The target is soluble cytochrome O from Rhodobacterales, and the binder is a nanobody. The site lies almost entirely on helices and offers mixed chemistry. Small and greasy side chains (V59, A62, A69, P72, L77) sit among the positive charges of K17, K63, K79 and R80, with polar T55, T56, S68 and H73 between them and acidic D66 and E76 close by. A binder must cover the greasy patches while giving the charged and polar groups suitable partners. Everything described here, structures and binding effects alike, comes from computation, and none of it has been measured at the bench. Residues are numbered sequentially along each chain as shown, not by an antibody scheme.

The target sequence is: MTDAELKQLTESYSKLKDEAVRDPAFFYDALFRHAPELRQLFREDLEGQGMKFMTTLGVILAKLDDESAVDPHFQELGKRHASLGVHTSHFAPMEEALVDSLRNALGEEFTPELEALWRRAFEEISARMIQRGGIQNS

The starting nanobody, which serves as the first baseline, is: QVQLVESGGGLVQSGDSLRLSCTASGRLSDMDYVGWYRQAPGKRRELVADILGDDLISYADSVKGRFTISRDNTKDTVYLQMNSLKPEDTAVYYCNAINVNLNKQYWGKGTQVTVSS

The two are predicted to dock like this:
Amino acid sequence: MTDAELKQLTESYSKLKDEAVRDPAFFYDALFRHAPELRQLFREDLEGQGMKFMTTLGVILAKLDDESAVDPHFQELGKRHASLGVHTSHFAPMEEALVDSLRNALGEEFTPELEALWRRAFEEISARMIQRGGIQNS
Amino acid sequence: QVQLVESGGGLVQSGDSLRLSCTASGRLSDMDYVGWYRQAPGKRRELVADILGDDLISYADSVKGRFTISRDNTKDTVYLQMNSLKPEDTAVYYCNAINVNLNKQYWGKGTQVTVSS
Repeated sequence: MTDAELKQLTESYSKLKDEAVRDPAFFYDALFRHAPELRQLFREDLEGQGMKFMTTLGVILAKLDDESAVDPHFQELGKRHASLGVHTSHFAPMEEALVDSLRNALGEEFTPELEALWRRAFEEISARMIQRGGIQNS
Repeated sequence: QVQLVESGGGLVQSGDSLRLSCTASGRLSDMDYVGWYRQAPGKRRELVADILGDDLISYADSVKGRFTISRDNTKDTVYLQMNSLKPEDTAVYYCNAINVNLNKQYWGKGTQVTVSS
């Protein structure tokens, strides 16, 4: 990932985070539109869960160019998601919900190029969580 | 601007314990991430332990069961309790913190830990 790409991710993430503070449930509402079966996994504290997702994403982005710092986080994140019953098939709806959230937060600033960048970043994060955390295939 | 200052390093023997402290000049509770890293001569800096958000604690495999990270927001301090120290734990240990809302990352200057056999 280039320095310019990381800057784009970080700047757009800041806007995503600001919108998440204003509407903490947006991400999970979008997730449940894409995968209604996930509602049973996230029955408690959707606002707190939304903020934990956003905070985790922000820290991972800040650490992207230091792979040694990120591997233990992916292991623990993956283990936590597996204990909630999350399977590999759930990451595609999560990606779509993230993209919906970015589009909502950024409007016209969310260009096709920025969307492609976010999709690549999320898919890399997800692949490492699956690999390191023992998330089961469904 | 937040400054992180590490302390508690030193020279110890294999099997000994040390407790490292990292004191922040600002409010530690504003940090969404705190962590300890280490760098041995000729090696890459590596993650030792960290706390993400309120409760997600991670450890490098090489230190699991021996090291414990904790934070005390009332003292604005992060701790690393290091038990059963080994010569391979010899490194400069760095404190790291991230304020996600401000998009700011902070590093300490490090403290030396040397473990003799």

In the starting model, CDR1 places D32 against the target's T55 and Y33 against V59, K63 and H73. In CDR2, D50 hydrogen-bonds to H73, L52 covers T56, V59 and H73, D55 forms a salt bridge with K52, and L56 lies on L77. In CDR3, V100 covers Y13 and G58, while N96 and Q105 hydrogen-bond to K63. From the framework, R45 pairs with D66 and L47 rests on A69 and P72. Each round below tests one or more replacements against the current baseline.

The first round tests D32P in CDR1. Computationally, the binder carrying D32P binds unfavorably compared with the baseline, which is kept. P32 still touches the target's T55, as D32 does, but elsewhere the model loses the R45 salt bridge with D66, the R45 backbone hydrogen bond to S68 and the Y37 contact with A69. Proline is rigid, so it may disturb the loop and, through it, the framework contacts.

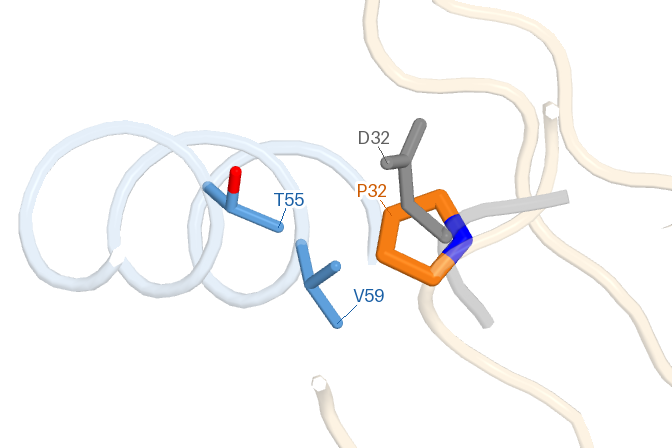
Close-up of D32P beside the target's T55 and V59, with the old side chain in gray, the new one in orange and target residues in blue. These views use one predicted model apiece and draw its polar contacts as dashes; the discussion ignores those that don't recur across predictions.

The next round pairs Y59D in CDR2 with V100I in CDR3. The Y59D/V100I substitution is predicted to be neutral with respect to affinity for the target, and the baseline stays. Residue 59 only grazes the target's P72 before and after. I100 keeps the contacts with Y13 and G58 and adds K17 and V59, as its slightly larger side chain allows, yet this yields no net predicted gain for the pair.

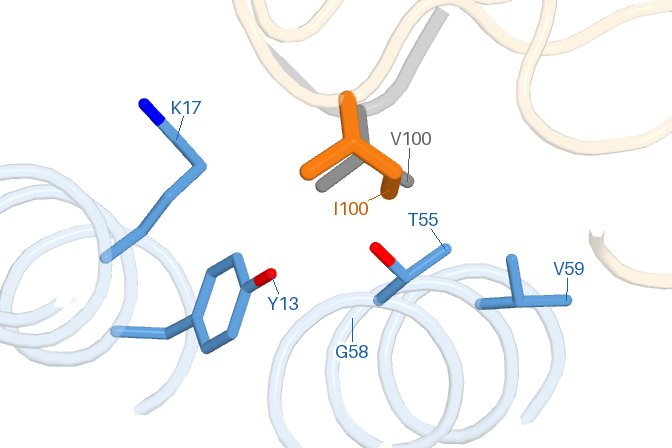
Close-up of V100I beside the target's Y13, K17, T55, G58 and V59.

Y33F in CDR1 and N103R in CDR3 come together in the following round. In terms of binding the target, Y33F/N103R presumably makes the binder far inferior to the baseline, which is retained. Y33 covers V59, K63 and H73 in the baseline, and N103 sits at the edge of T10. The double variant has no reliably modelled placement, so its contacts cannot be compared. Added positive charge near a lysine-rich surface may contribute, but the two replacements cannot be separated.

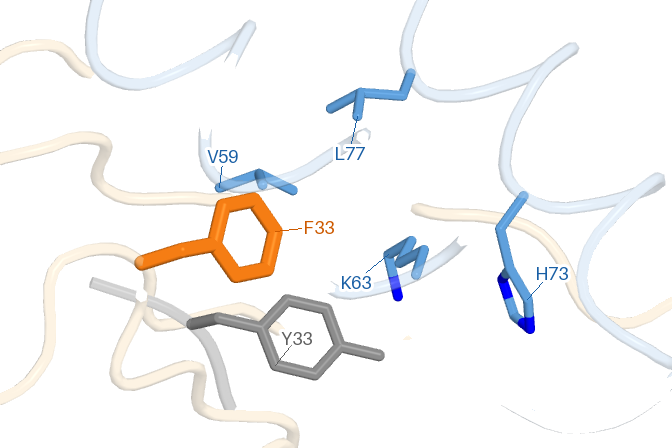
Close-up of Y33F beside the target's V59, K63, H73 and L77.

L52E in CDR2 is now joined by Q105R in CDR3. Scored against the baseline, L52E/Q105R is predicted to be better, and it becomes the new baseline. L52 offers only greasy contact to T56, V59 and H73; E52 stays against T56 and V59 and hydrogen-bonds to T56 and H73. Residue 105 exchanges a hydrogen bond to K63 for one to the backbone of A62. Nearby, Y33 gains a hydrogen bond to K63 and D50 a salt bridge with it. A polar, acidic side chain plausibly suits T56 and H73 better than leucine, though the share owed to Q105R is unknown.

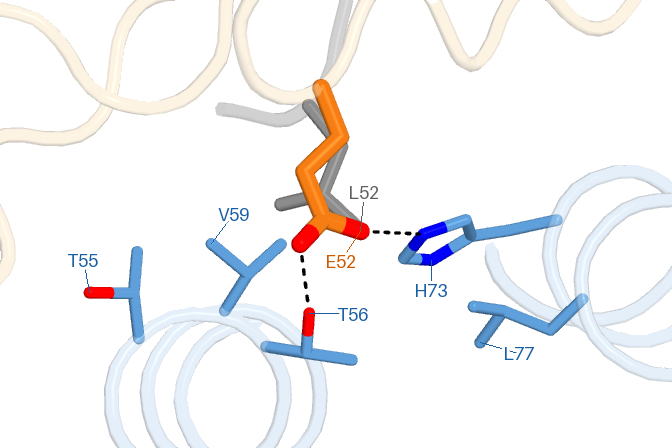
Close-up of L52E beside the target's T55, T56, V59, H73 and L77.

The same CDR2 position is tested again with E52F. Computationally, the binder carrying E52F binds far less favorably than the baseline, so E52 remains. The baseline's E52 hydrogen-bonds to the target's T56 and H73, whereas the F52 variant is not placed with any confidence. Phenylalanine cannot make those side-chain hydrogen bonds, which probably accounts for part of the loss.

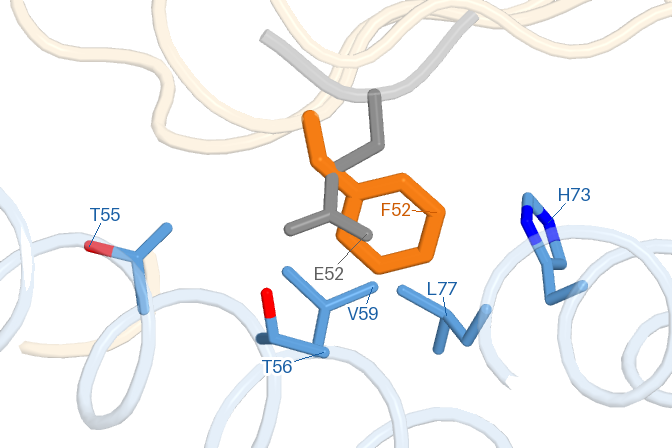
Close-up of E52F beside the target's T55, T56, V59, H73 and L77.

Y33H in CDR1 and D55A in CDR2 form the next pair. The Y33H/D55A substitution is predicted to reduce affinity for the target by a large margin, and the baseline is unchanged. Y33 lies on V59 and K63 and hydrogen-bonds to K63; D55 holds R80 through a salt bridge and a backbone hydrogen bond. The variant's interface is not confidently modelled. Alanine has no charge with which to pair R80, a likely cost, but the contribution of H33 remains unresolved.

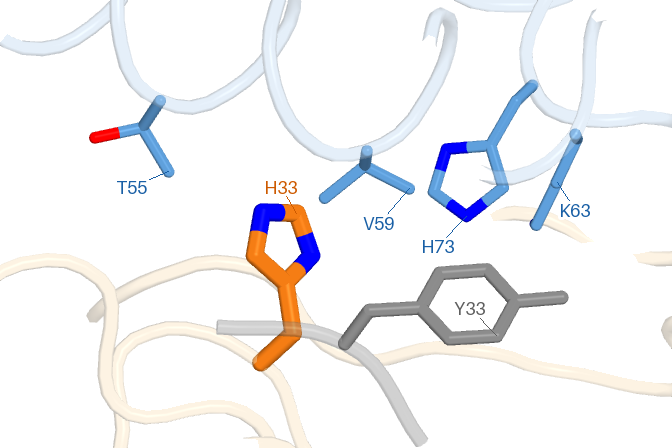
Close-up of Y33H beside the target's T55, V59, K63 and H73.

This round combines Y33D in CDR1 with N103Q in CDR3. In terms of binding the target, Y33D/N103Q presumably makes the binder superior to the baseline, and both replacements are carried forward. D33 keeps contact with V59 and turns the hydrogen bond to K63 into a salt bridge. Q103 hydrogen-bonds to the backbone of T10, which N103 merely approaches. Opposite charge at K63 offers a plausible reason, although the pair does not reveal how much each replacement contributes.

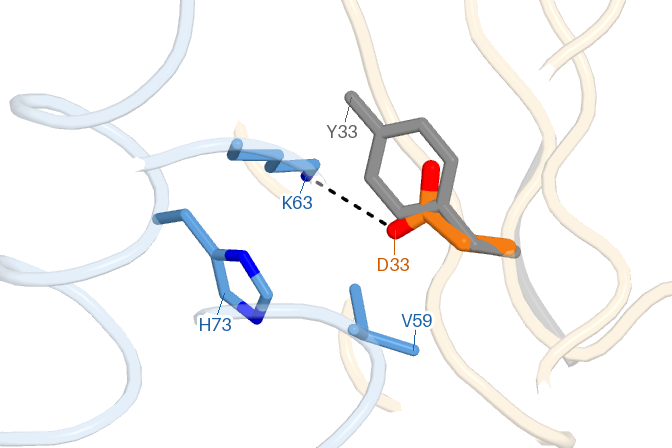
Close-up of Y33D beside the target's V59, K63 and H73.

Two CDR2 replacements follow, D50I and L56D. Scored against the baseline, D50I/L56D is predicted to be far worse, and neither is kept. D50 forms a salt bridge with the target's K63, and L56 covers E76, L77 and R80. The variant has no trustworthy pose. Isoleucine cannot pair with a lysine, and aspartate is poorly suited to covering leucine, so either change could be responsible.

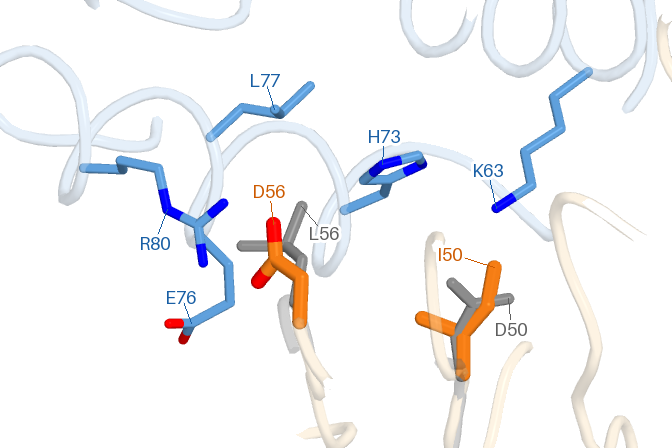
Close-up of D50I and L56D, laid onto the earlier design's pose, beside the target's K63, H73, E76, L77 and R80.

S58Y, also in CDR2, is tested alone. Computationally, the binder carrying S58Y binds unfavorably compared with the baseline, and S58 is kept. Both side chains rest on the target's P72, but with Y58 the L56 contact with L77 and the Q103 hydrogen bond to T10 disappear, while D55 gains a salt bridge with K52. The bulk of tyrosine may push neighboring contacts out of place.

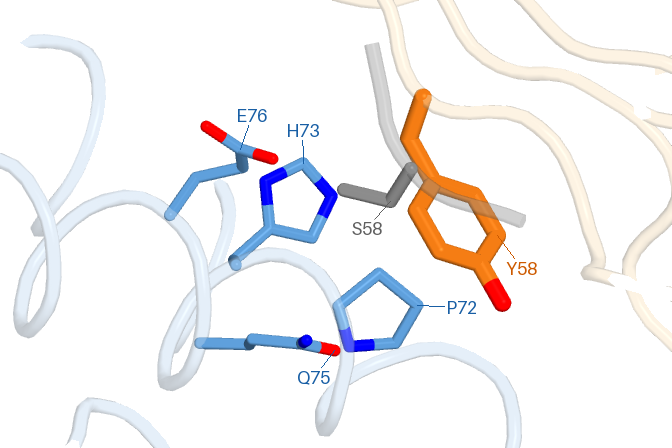
Close-up of S58Y beside the target's P72, H73, Q75 and E76.

One position along, the replacement is Y59V. The Y59V substitution is predicted to reduce affinity for the target, and the baseline holds. Y59 only skims P72, and V59 of the binder makes no lasting contact at all. So little contact is lost that the interface hardly explains the result.

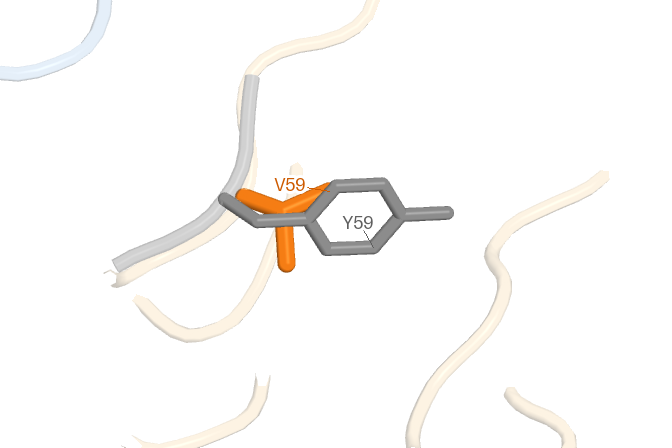
Close-up of Y59V, with no target residue close enough to be drawn.

D33E in CDR1 and E52L in CDR2 are then tried together. In terms of binding the target, D33E/E52L presumably makes the binder far inferior to the baseline, which stays in place. E33 retains the salt bridge with K63 and the contact with V59. L52 still covers T56, V59 and H73 but gives up the hydrogen bonds to T56 and H73. Losing that polar pairing is the likelier cause, though an effect of D33E cannot be excluded.

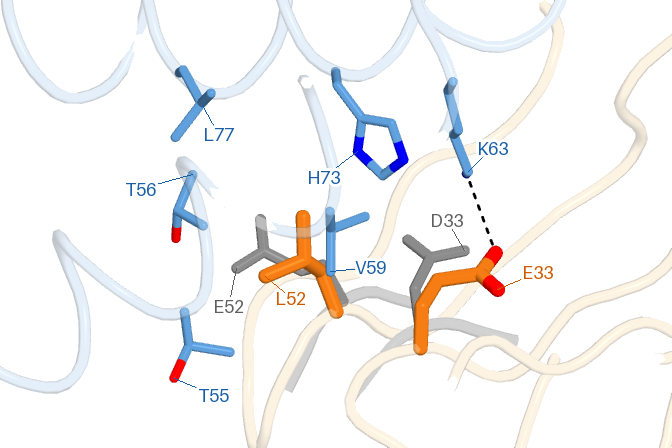
Close-up of D33E and E52L beside the target's T55, T56, V59, K63, H73 and L77.

The next pair is S58R in CDR2 and R105Y in CDR3. Scored against the baseline, S58R/R105Y is predicted to be far worse, and it is set aside. S58 rests on P72, and R105 lies near A62 and K63 with little firm contact in this model. The variant's placement is uncertain, so the contacts assign no cause to either replacement.

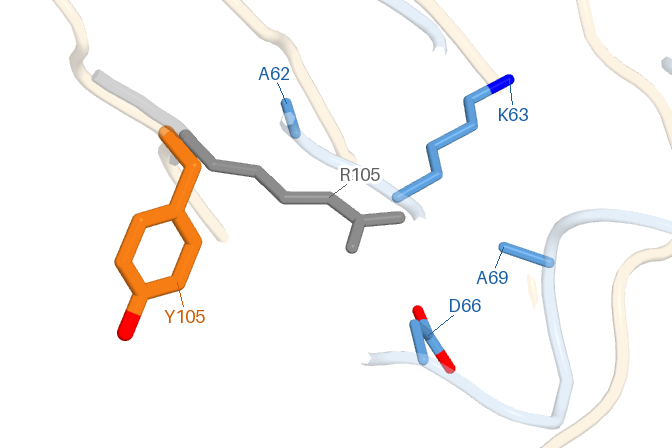
Close-up of R105Y, laid onto the earlier design's pose, beside the target's A62, K63, D66 and A69.

D55E in CDR2 keeps the charge and lengthens the side chain. Computationally, the binder carrying D55E binds unfavorably compared with the baseline, so D55 is retained. D55 pairs with the target's R80, whereas E55 pairs with K52 instead; E52 also gains a hydrogen bond to the backbone of T56. The extra length may draw the acid away from a better partner.

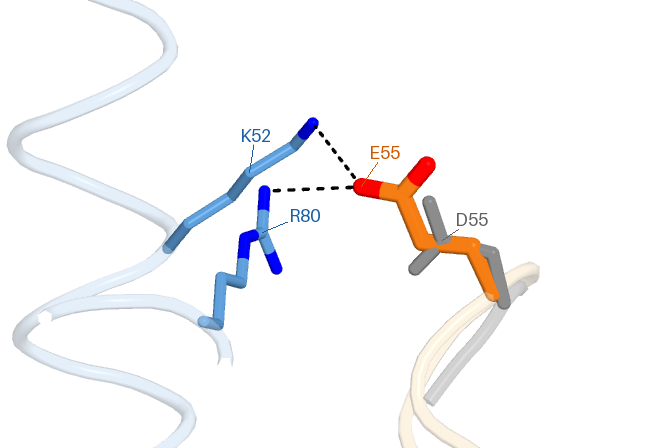
Close-up of D55E beside the target's K52 and R80.

S58R now appears without a companion. The S58R substitution is predicted to reduce affinity for the target sharply, and the baseline is kept. R58 gains contact with P72, H73 and E76 and a hydrogen bond to H73, but it sits near K63, a like charge. The D55 salt bridge with R80 and the L56 contact with L77 are lost. Repulsion between positive charges is a reasonable explanation. Arginine here is evidently enough to cause a large predicted loss, though the effect of R105Y remains unknown.

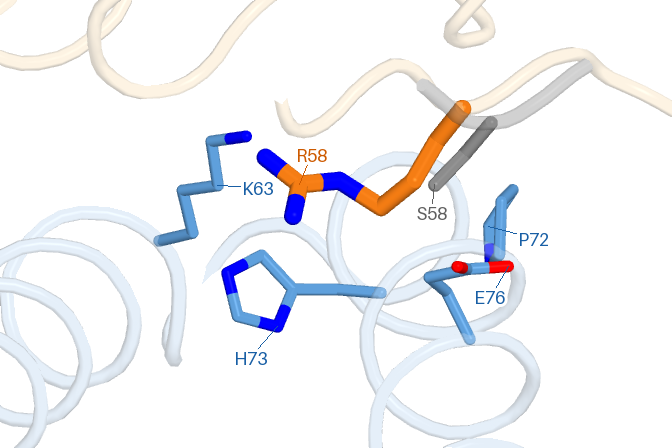
Close-up of S58R beside the target's K63, P72, H73 and E76.

Attention returns to CDR2 with D50S. In terms of binding the target, D50S presumably makes the binder superior to the baseline, and S50 is carried forward. D50 forms a salt bridge with K63; S50 replaces it with a hydrogen bond. Because D33 already supplies a negative charge to K63, a second acid may be unnecessary there, and a small polar group may suffice.

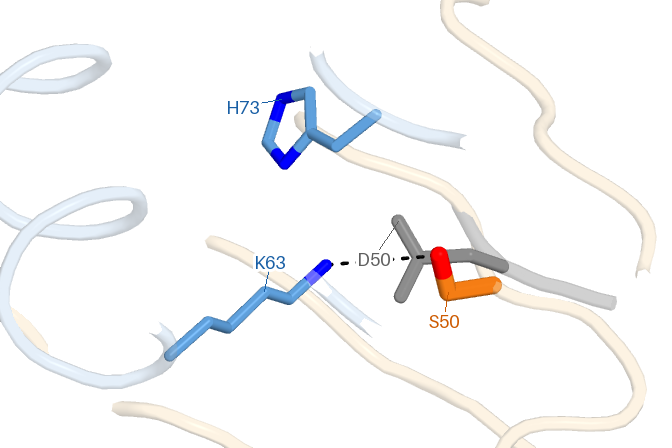
Close-up of D50S beside the target's K63 and H73.

L56T in CDR2 is paired with Q103F in CDR3. Scored against the baseline, L56T/Q103F is predicted to be far worse, and the baseline stands. T56 of the binder exchanges the cover over E76, L77 and R80 for a hydrogen bond to K52. F103 touches T10 and Y13 but loses Q103's hydrogen bonds to S14 and the backbone of T10. Less greasy cover and fewer polar pairings both fit the decline, and the pair leaves their shares open.

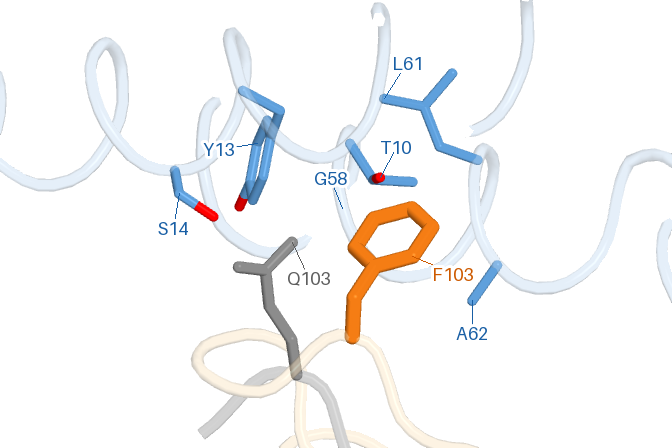
Close-up of Q103F beside the target's T10, Y13, S14, G58, L61 and A62.

The best design overall is therefore the D50S baseline, which carries Y33D, D50S, L52E, N103Q and Q105R relative to the start. It is predicted to bind far better than the starting nanobody, with a confidently modelled interface.

The final sequence is: QVQLVESGGGLVQSGDSLRLSCTASGRLSDMDDVGWYRQAPGKRRELVASIEGDDLISYADSVKGRFTISRDNTKDTVYLQMNSLKPEDTAVYYCNAINVNLQKRYWGKGTQVTVSS

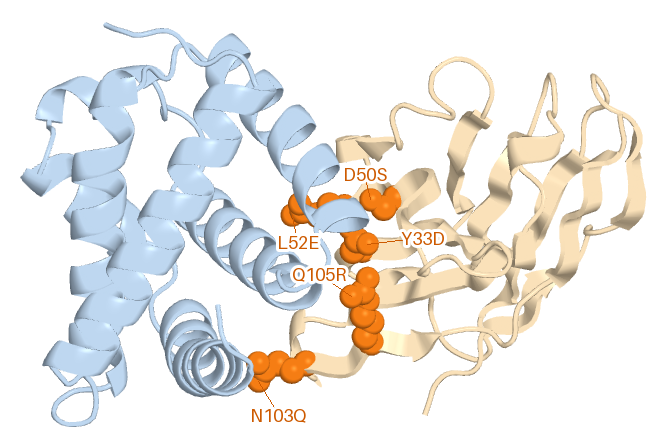
The whole final complex, with the target in pale blue, the binder in pale orange and the side chains that differ from the start as orange spheres.

Taken together, the predictions favor a binder that meets this target's lysine, arginine and histidine with well-placed acidic or polar groups and keeps greasy cover where the surface is greasy. At position 52, glutamate is favored for its hydrogen bonds to T56 and H73: phenylalanine loses heavily, and leucine belongs to the weaker side of both pairs that compare the two. At 33, aspartate facing K63 appears in the better design, but its gain is shared with N103Q. Position 50 favors a small polar serine over a second acid beside K63. Position 55 favors aspartate, which reaches R80, over the longer glutamate.

L56 appears worth keeping as cover for L77, since both polar replacements there fall in losing pairs. S58 should stay small and uncharged: tyrosine costs affinity in the predictions, and arginine costs more. In CDR3, V100 covers Y13, G58 and V59, and isoleucine brings no clear benefit. Q103 and R105 offer hydrogen bonds to T10, S14 and A62, but each arrived with a partner, so their individual value is unproven. The changes to avoid are proline at 32, valine at 59, added positive charge near K63, and any replacement that trades an established polar pairing for greasy bulk.